Designing an antibody Fv against FMN reductase

An arginine projects from a helix of the target, an FMN reductase (NADPH) from Betaproteobacteria, and meets a cluster of acidic side chains on the starting antibody Fv. Beside it lies a largely hydrophobic patch. All structures and binding effects here are model predictions, and experiments might show something different.

Target sequence: MSNRIAIIAGSPSEGSRSAALAGHAAERLAARGIATRTVHVRRLPAEELLQARSGIGTSEALRTIAESAAVVIATPVYKASFSGLLKVFLDLLPIDGLRGKAVLPLATGASPGHMLALDYGLRPVLAALGAYPVLPSVYGLDSQLTNPAEGRLVIEPVLELRLLEGVDRLAEAVRKSAPVQHTLHEATLT

Starting Fv: VH: EVQLVQSGAEVKKPGESLRISCKGSGYSFTGRAIEWVRQMPGKGLEWMGDIISSFNVITYSPSFQGHVTISADKSISTAYLQWSSLKASDTAMYYCARELGGLRGVFAYWGQGTLVTVSS VL: DIVMTQTPLSLPVTPGEPASISCKSSQSLFDDDDGEDMVTWYLQKPGQSPQLLIYWASKRASGVPDRFSGSGSGTDFTLKISRVEAEDVGVYYCQNSLNLPVTFGQGTKLEIK

Predicted complex (target, then binder):
């Protein structure tokens, strides 16, 4: 039983700041021994997404969500809210599709004033999907992020600290929600 | 221990309906897909489709879309494969399977098979 | 759909001798996320359900003897048995584990001469 964390990348753009921020979160999780798998919504079959009907092309993404202990949701801010592409994918999930899953929202945008508007748009959707807990969102300003064509994402230190704190809280939520198991050393089984 | 136990062999006539079952135990049934695989007499393996019961997401192989129905009952950890009108060409062994956890497309657990014979 | 082509389809062997089975895919099976080639091998012994042998092209499943090995990359994969034993009789299948729909090779029937 994997304690994998799913990442939902909701940007329609390749090389987006929100996807890069999620990639950095994935690196932090990997350093903590937590496997991740990214669902790049922009790569999913548009016909299945637009018809709100799962098919062979989206079923793997839905399985990834179903089997994950927690979810990172990354989105740009478009029109003072999360992306429409993200919403179209979330509409494929069943009513309780995030039940028992902790969620860390990540977003990027141009204006500090959009953070509250983003939360107002996204958190009710997550609640309707049964997500719990929904952790404090990590909101990056475009000015705090430089995503070079090559090399590593450059993140302003204050934003990076908030991201790492959010990731650590997500990892802890996964540990707390894991089924009770015997935590025996593997060496005792040889 | 993960186990998949299938319903018993069936002998049917063309035109009859049939539903066979696969009961999963030893794991969280709703969070894992159940795969269905056909093996016609003397032939190889053919993937028919799967179901993730927690999401009620059903995926069919293009070869089987519209020919069978896959479903599940979460309350008794059971997946189903169903025909509304059997044909002689449906004579085959039918397996259910489950992935090794975290390993996409790696079928580590298999039911014992259900032999379906359709003849006049 | 990814087509998996096995050769040979029939493989008579003398006990104690090596055996080799080829599986070719119609497109690369390399997965960027896991960094592995997504080929799975099964053995179906007479009268039994398939059993997992090799996953990710080269990883042995738990309980599988080390005389079984898998290799290859991209579109060309091989299952080898270093010394065939009587219990190895059956049909061997390779499988695309990369994308849906799941597809299998035609099978290779291994028999004792």
């Amino acid at each position: 039983m994997s304690n994998r964390i799913a990442i939902i990348a909701g940007s329609p753009s390749e090389g987006s700041r929100s996807a890069a921020l999620a990639g950095h979160a994935a690196e932090r999780l990997a350093a903590r021994g937590i496997a991740t798998r990214t669902v790049h919504v922009r790569r999913l079959p548009a016909e299945e997404l637009l018809q709100a009907r799962s098919g062979i092309g989206t079923s793997e993404a839905l399985r990834t969500i179903a089997e994950s202990a927690a979810v990172v949701i990354a989105t740009p801010v478009y029109k003072a809210s999360f992306s429409g592409l993200l919403k179209v994918f979330l509409d494929l999930l069943p009513i309780d599709g995030l039940r028992g899953k902790a969620v860390l929202p990540l977003a990027t945008g141009a204006s500090p004033g959009h953070m509250l508007a983003l939360d107002y748009g996204l958190r009710p959707v997550l609640a309707a999907l049964g997500a719990y807990p929904v952790l404090p969102s990590v909101y990056g300003l475009d000015s705090q992020l430089t995503n070079p064509a090559e090399g590593r994402l450059v993140i302003e230190p204050v934003l990076e600290l908030r991201l790492l704190e959010g990731v650590d809280r997500l990892a802890e939520a996964v540990r707390k929600s894991a089924p009770v198991q015997h935590t025996l050393h593997e060496a005792t089984l040889t | 221990e993960v186990q998949l136990v299938q319903s018993g062999a069936e002998v049917k006539k063309p035109g009859e309906s049939l539903r066979i079952s696969c009961k999963g135990s030893g794991y969280s049934f709703t969070g894992r897909a159940i795969e269905w695989v056909r093996q016609m007499p003397g032939k190889g393996l053919e993937w028919m489709g799967d179901i993730i019961s927690s999401f009620n997401v059903i995926t069919y192989s293009p070869s089987f879309q519209g020919h069978v129905t896959i479903s599940a009952d979460k309350s008794i950890s059971t997946a189903y494969l169903q025909w509304s009108s059997l044909k002689a060409s449906d004579t085959a062994m039918y397996y259910c399977a489950r992935e090794l956890g975290g390993l996409r497309g790696v079928f580590a657990y298999w039911g014992q098979g259900t032999l379906v014979t359709v003849s006049s | 759909d990814i087509v998996m082509t096995q050769t040979p389809l029939s493989l008579p062997v003398t006990p104690g001798e090596p055996a080799s089975i080829s599986c070719k895919s119609s497109q690369s099976l390399f997965d960027d996320d896991d960094g592995e080639d997504m080929v799975t091998w099964y053995l179906q012994k007479p009268g039994q359900s398939p059993q997992l042998l090799i996953y990710w092209a080269s990883k042995r499943a738990s309980g599988v003897p080390d005389r079984f090995s898998g290799s290859g990359s991209g579109t060309d994969f091989t299952l080898k048995i270093s010394r065939v034993e009587a219990e190895d009789v059956g049909v061997y299948y390779c499988q695309n584990s990369l994308n849906l729909p799941v597809t299998f090779g035609q099978g290779t029937k291994l028999e004792i001469k």

H: and L: mark the binder's heavy and light chains, each numbered sequentially. Unprefixed residues, such as that arginine, Arg63, are the target's. Each mutant is made from, and compared with, the baseline: the best design so far.

Mutant 1. Q: H:Phe55 rests on the patch formed by Leu62, Ile65, Ala66, Leu93, Pro94 and Gly97. What does H:Phe55 to Lys do? A: It is predicted to diminish binding sharply. No reliable pose emerges, plausibly because a charge is costly to bury in this patch.

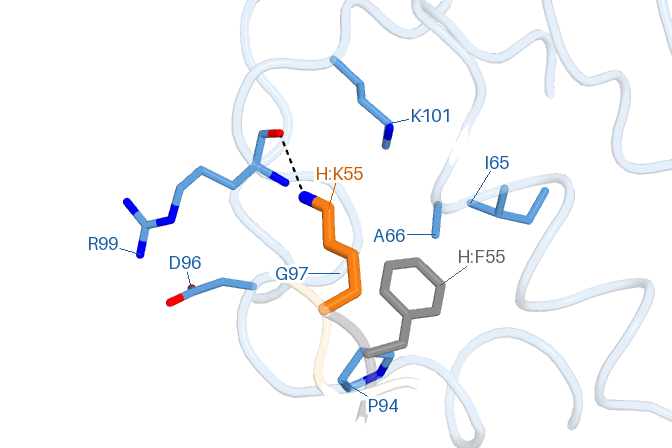
H:Phe55 to Lys near Ile65, Ala66 and Pro94, with the old side chain gray, the new orange and target residues blue. Only one of the repeated predictions is pictured each time, with dashes for its possible hydrogen bonds; the text counts only contacts that most of the models share.

Mutant 2. Q: H:Arg32 grazes Ser2 and Glu67, and L:Pro101 sits against Ile56. What about H:Arg32 to Lys with L:Pro101 to Ile? A: The pair is predicted to be deleterious. Neither new residue holds a contact, the pose shifts, and H:Thr59 leaves Ile56 and Ser59, suggesting that this edge loosens.

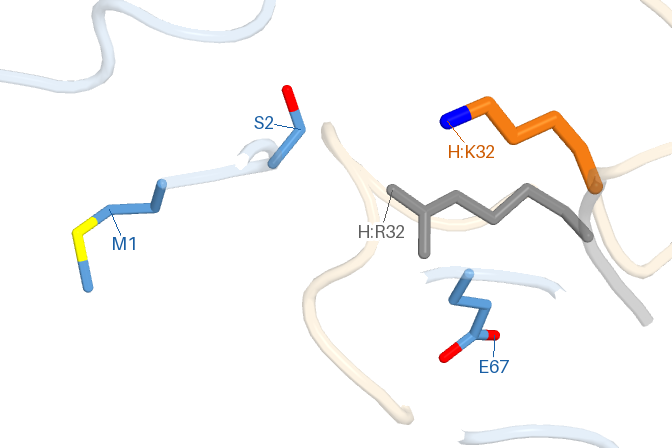
H:Arg32 to Lys, with Met1, Ser2 and Glu67.

Mutant 3. Q: H:Asp50 pairs with Arg63 and L:Asp33 with Arg37, while H:Gly102 brushes Arg4 and L:Pro101 meets Ile56. What follows H:Asp50 to Pro, H:Gly102 to Ala, L:Asp33 to Phe and L:Pro101 to Arg? A: The set is predicted to be strongly deleterious. Lost salt bridges may contribute, but the pose is too uncertain to tell.

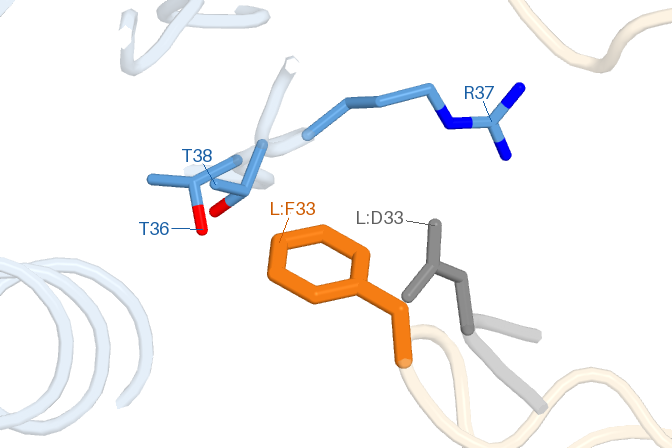
L:Asp33 to Phe, with Thr36, Arg37 and Thr38.

Mutant 4. Q: H:Phe55 covers the patch, H:Arg104 pairs with Glu60, L:Asp34 pairs with Arg37, and L:Pro101 touches Ile56. How do H:Phe55 to Ile, H:Arg104 to Tyr, L:Asp34 to Phe and L:Pro101 to Leu fare? A: They are predicted to diminish binding greatly. No dependable pose remains, perhaps because the ring on the patch and the charge pairs go together.

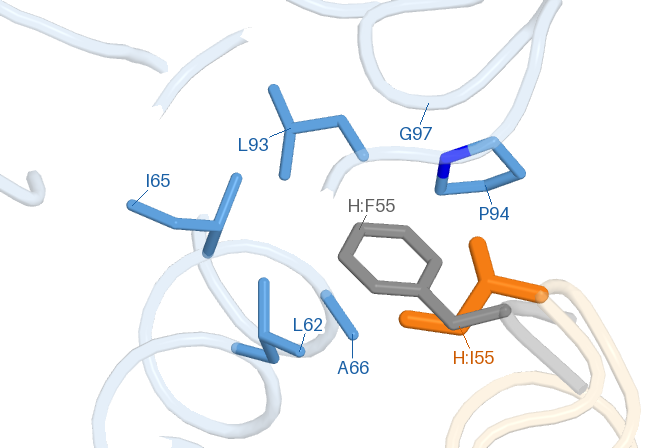
H:Phe55 to Ile, laid onto the baseline pose, with Leu62, Ile65 and Leu93.

Mutant 5. Q: H:Ile52 leans on Arg63, and H:Arg104 bridges to Glu60. What comes of H:Ile52 to Trp with H:Arg104 to His? A: A strongly deleterious effect is predicted. The pose is unresolved, so crowding at Arg63 and a weakened charge pair are only possibilities.

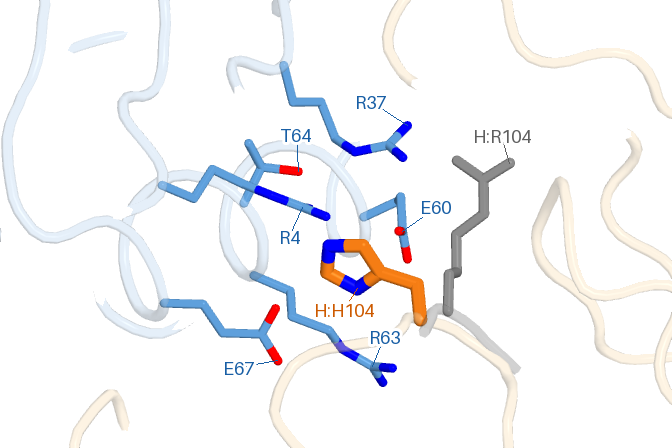
H:Arg104 to His, with Arg37, Glu60 and Arg63.

Mutant 6. Q: H:Val57 touches Ser59 and Leu62. What does H:Val57 to Leu do? A: It is predicted to boost binding greatly, and this mutant becomes the baseline. Leucine keeps both contacts and reaches Arg63, so its extra length probably fills space along the helix.

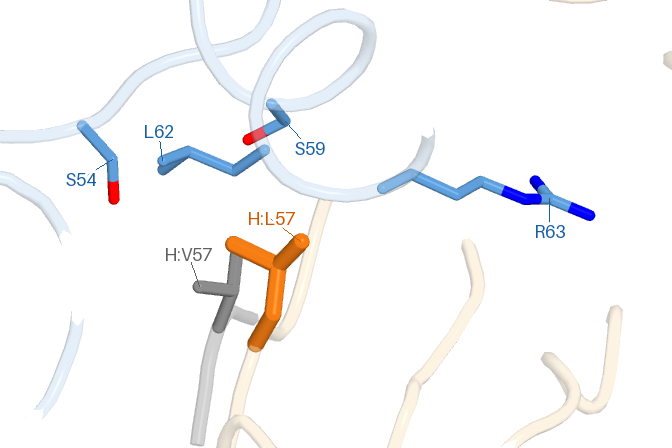
H:Val57 to Leu, with Ser59, Leu62 and Arg63.

Mutant 7. Q: H:Asp50 pairs with Arg63, H:Phe55 covers the patch, L:Asp31 pairs with Arg37, and L:Trp56 has no lasting partner. What about H:Asp50 to Ser, H:Phe55 to Asn, L:Asp31 to Tyr and L:Trp56 to Tyr? A: Together they are predicted to be highly deleterious. Serine hydrogen-bonds to Arg63, the tyrosines skim Arg37, and asparagine retains only Pro94. The uncovered patch and lost salt bridges are likely costs.

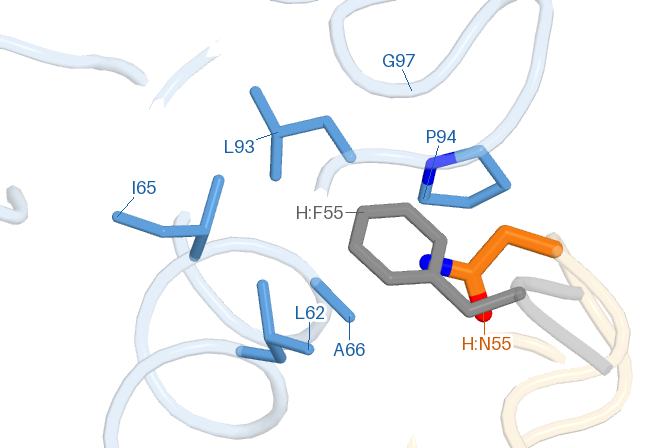
H:Phe55 to Asn, with Leu62, Leu93 and Pro94.

Mutant 8. Q: H:Arg104 bridges to Glu60, and L:Leu100 lies against Ile56 and Glu60. What follows H:Arg104 to Ile with L:Leu100 to Lys? A: These replacements are predicted to diminish binding. Isoleucine meets Arg37, and lysine lies on Glu60 near Arg63. In the shifted pose, H:Glu35 and H:Glu99 lose their bridges to Arg63, possibly because the added charge disturbs it.

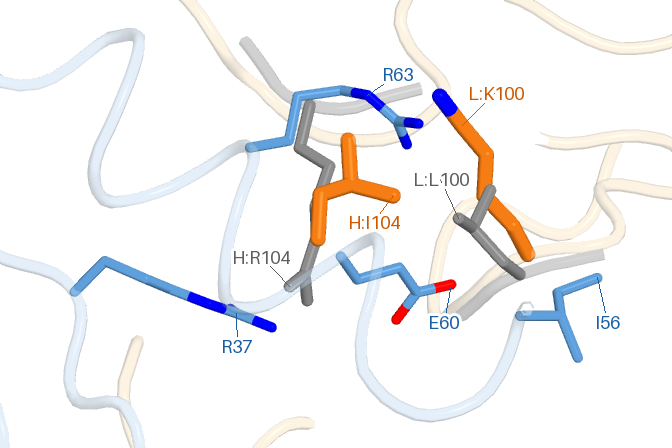
L:Leu100 to Lys and H:Arg104 to Ile, with Arg37, Ile56, Glu60 and Arg63.

Mutant 9. Q: H:Phe55 covers the patch, H:Leu100 grazes Glu186, H:Gly101 bonds to Glu186 backbone to backbone, and L:Asp33 contacts Arg37 and Thr38. How do H:Phe55 to Leu, H:Leu100 to Phe, H:Gly101 to Val and L:Asp33 to Pro fare? A: Predicted binding is greatly diminished. H:Leu55 reaches only Ala66, and the hydrogen bonds to Glu186 and Thr38 disappear. Any of these losses could matter.

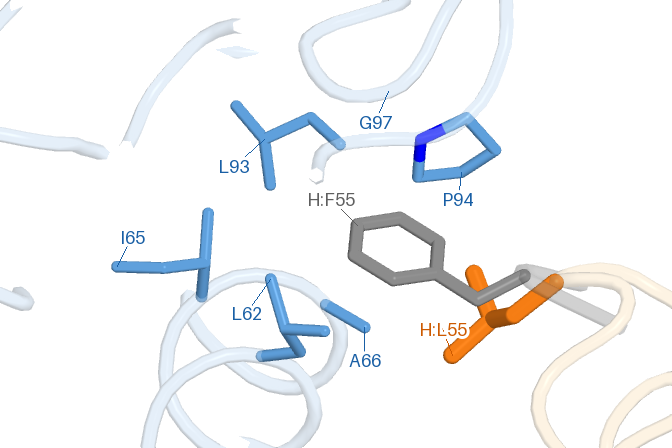
H:Phe55 to Leu, with Leu62, Ala66 and Pro94.

Mutant 10. Q: H:Phe55 covers the patch, while H:Gly105 makes no stable contact. What comes of H:Phe55 to Trp with H:Gly105 to Phe? A: The pair is predicted to be beneficial, and both join the baseline. Tryptophan spans the same patch, and phenylalanine settles against Arg63. Either ring might supply the gain by burying more surface.

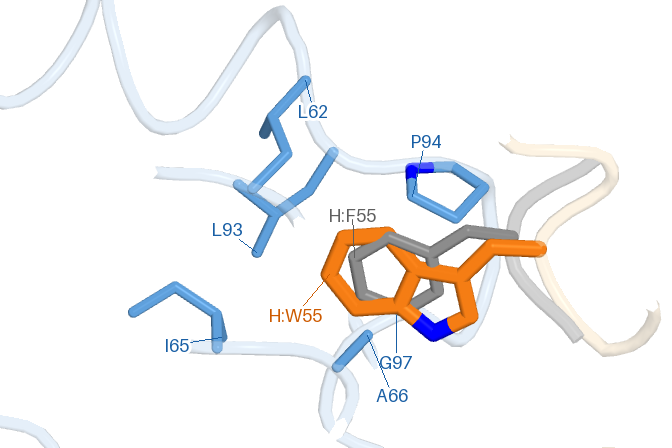
H:Phe55 to Trp, with Leu62, Ile65, Leu93 and Pro94.

Mutant 11. Q: H:Tyr27 brushes Leu189, and H:Asp50 pairs with Arg63. What about H:Tyr27 to Thr with H:Asp50 to Tyr? A: This is predicted to be neutral, so the baseline stands. The pose shifts, and H:Tyr50 lies against Arg63 and hydrogen-bonds to the Ser59 backbone, perhaps offsetting the lost salt bridge.

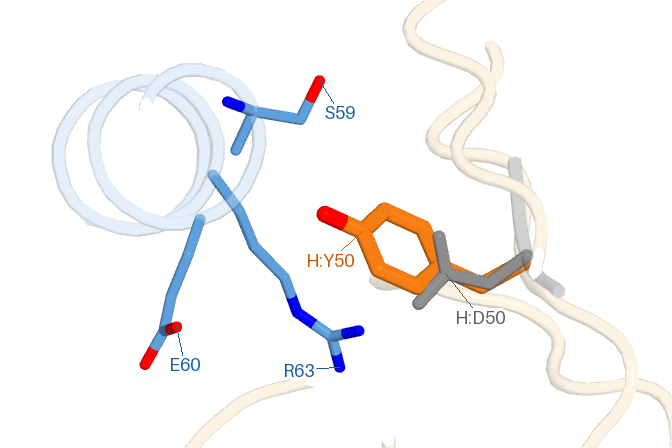
H:Asp50 to Tyr, with Ser59, Glu60 and Arg63.

Mutant 12. Q: L:Asn99 hardly reaches Glu60. What does L:Asn99 to Arg do? A: The replacement is predicted to be neutral and is not kept. A salt bridge to Glu60 forms, but the cost of shedding water may cancel its benefit.

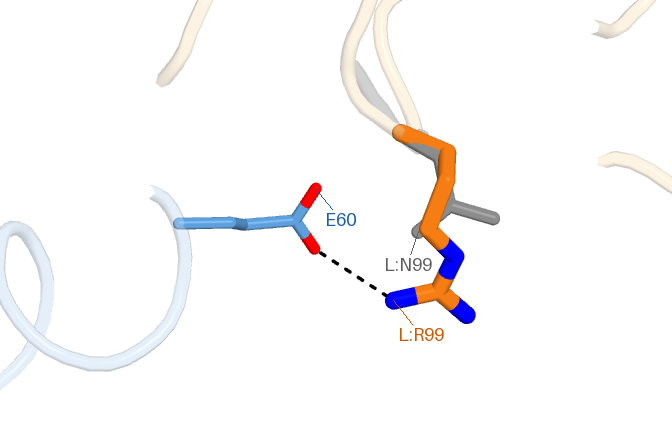
L:Asn99 to Arg, with Glu60.

Mutant 13. Q: H:Gly101 skims Met1 and Leu184, the H:Gly102 backbone bonds to Arg4, L:Asn99 grazes Glu60, and L:Leu100 contacts Ile56 and Glu60. What follows H:Gly101 to Arg, H:Gly102 to Phe, L:Asn99 to Leu and L:Leu100 to Val? A: They are predicted to diminish binding. New contacts, including a bridge from H:Arg101 to Glu186, do not explain this. The pose shifts and H:Thr59 leaves Ile56; replacing the glycines may strain their loop.

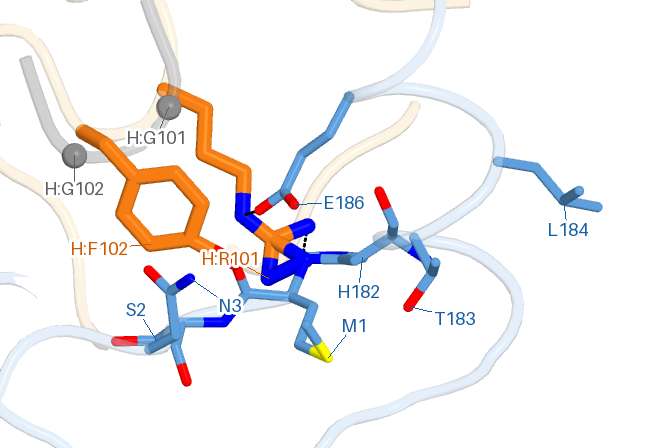
H:Gly101 to Arg and H:Gly102 to Phe, with Met1, Ser2, His182 and Glu186.

Mutant 14. Q: H:Thr30 has no regular partner, H:Ile52 touches Arg63 and Glu67, L:Asn99 grazes Glu60, and L:Leu100 contacts Ile56 and Glu60. How do H:Thr30 to Ala, H:Ile52 to Leu, L:Asn99 to Arg and L:Leu100 to Tyr fare? A: They are predicted to boost binding, and all enter the baseline. Tyrosine adds contact with Ser59 and a hydrogen bond to Arg63, while the others touch little or nothing. As the pose shifts, H:Arg104 trades Glu60 for Glu67 and H:Phe105 leaves Arg63. Tyrosine is a plausible contributor, though its effect is not isolated.

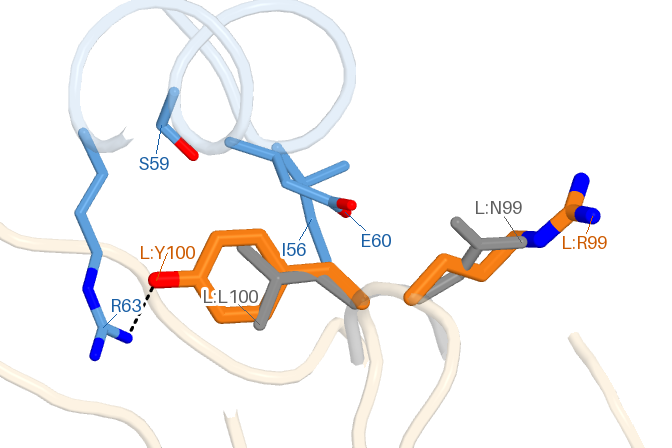
L:Leu100 to Tyr and L:Asn99 to Arg, with Ile56, Ser59, Glu60 and Arg63.

Mutant 15. Q: H:Gly31 brushes Glu67, and H:Asp50 pairs with Arg63. What comes of H:Gly31 to Ser with H:Asp50 to Asn? A: Predicted binding is essentially unchanged, and the baseline stays. Asparagine only skims Arg63, and H:Arg104 returns to Glu60. The H:Asp50 bridge seems dispensable while neighbouring acids remain.

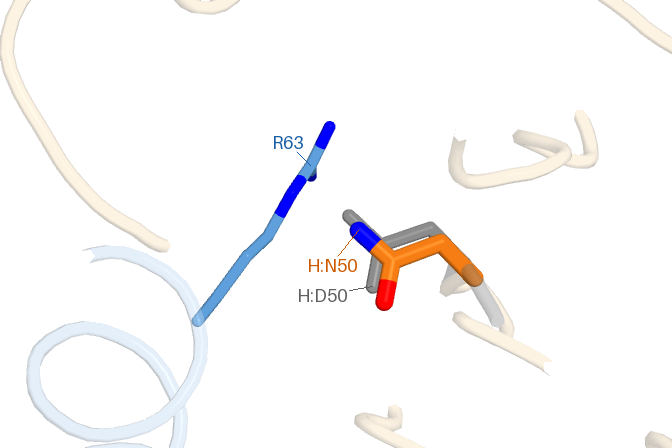
H:Asp50 to Asn, with Arg63.

Mutant 16. Q: H:Ala33 and H:Leu52 graze Arg63 and Glu67, H:Gly102 bonds to Arg4, and L:Tyr100 spans Ile56, Ser59, Glu60 and Arg63. What about H:Ala33 to Arg, H:Leu52 to Ile, H:Gly102 to Met and L:Tyr100 to Asn? A: The set is predicted to be deleterious. In a shifted pose, asparagine bonds to Ile56 and Ser59, and H:Arg33 pairs with Glu60 but presses on Arg63. Repulsion may explain why Arg63 loses its bridges to H:Glu35 and H:Asp50.

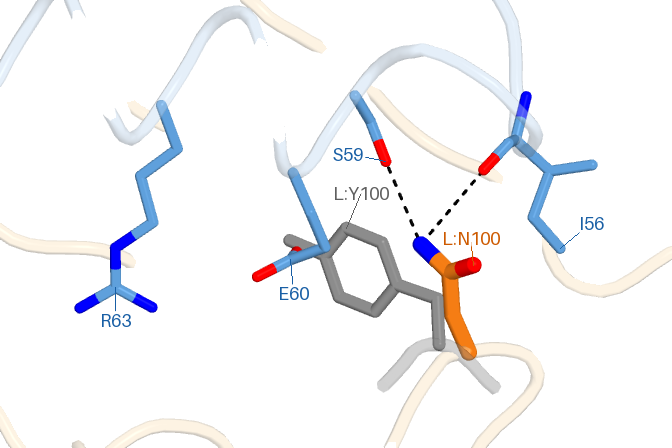
L:Tyr100 to Asn, with Ile56, Ser59, Glu60 and Arg63.

Mutant 17. Q: H:Glu99 pairs with Arg63 close to the like-charged Glu67, and L:Asp31 pairs with Arg37. What follows H:Glu99 to Leu with L:Asp31 to Asn? A: The pair is predicted to diminish binding. Both bridges vanish, as does that between L:Asp33 and Arg37, probably outweighing any relief of repulsion.

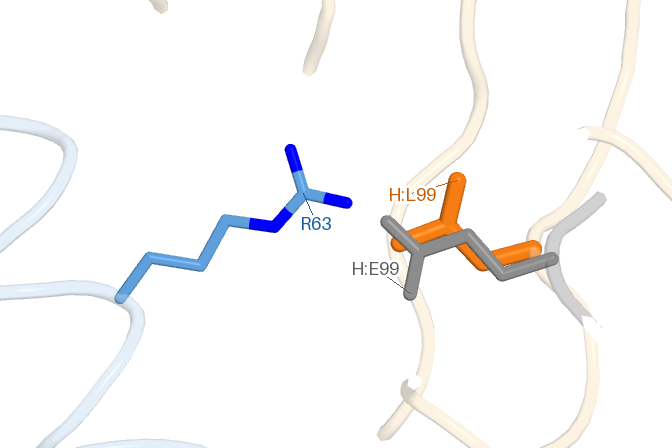
H:Glu99 to Leu, with Arg63.

The best design is mutant 14, predicted to bind far better than the start and modelled with confidence. It carries H:Thr30 to Ala, H:Ile52 to Leu, H:Phe55 to Trp, H:Val57 to Leu, H:Gly105 to Phe, L:Asn99 to Arg and L:Leu100 to Tyr.

Final Fv: VH: EVQLVQSGAEVKKPGESLRISCKGSGYSFAGRAIEWVRQMPGKGLEWMGDILSSWNLITYSPSFQGHVTISADKSISTAYLQWSSLKASDTAMYYCARELGGLRFVFAYWGQGTLVTVSS VL: DIVMTQTPLSLPVTPGEPASISCKSSQSLFDDDDGEDMVTWYLQKPGQSPQLLIYWASKRASGVPDRFSGSGSGTDFTLKISRVEAEDVGVYYCQNSLRYPVTFGQGTKLEIK

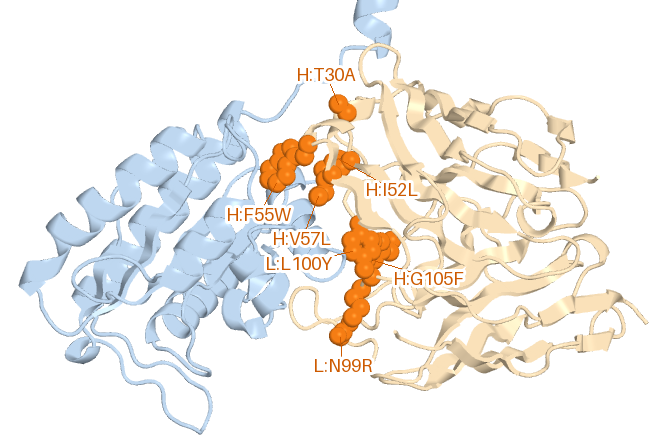
The final complex, with the target pale blue, the binder pale orange and side chains that differ from the start as orange spheres.

The predictions favor a large aromatic at H:55 over the hydrophobic patch and leucine at H:57 against Leu62 and Arg63, the only gain traced to a single replacement. Tyrosine at L:100 and phenylalanine at H:105 are favored within combinations. The preferred designs keep H:Thr59 against Ile56 and offer acids to the target's arginines: H:Glu35 and H:Glu99 for Arg63, and L:Asp31, L:Asp33 and L:Asp34 for Arg37. H:50 appears more tolerant, accepting tyrosine or asparagine.

The predictions argue against lysine at H:55. Less directly, because the evidence comes from combined replacements, they also disfavor smaller side chains there, new positive charges beside Arg63 at H:33 or L:100, and bulky replacements for H:Gly101 and H:Gly102.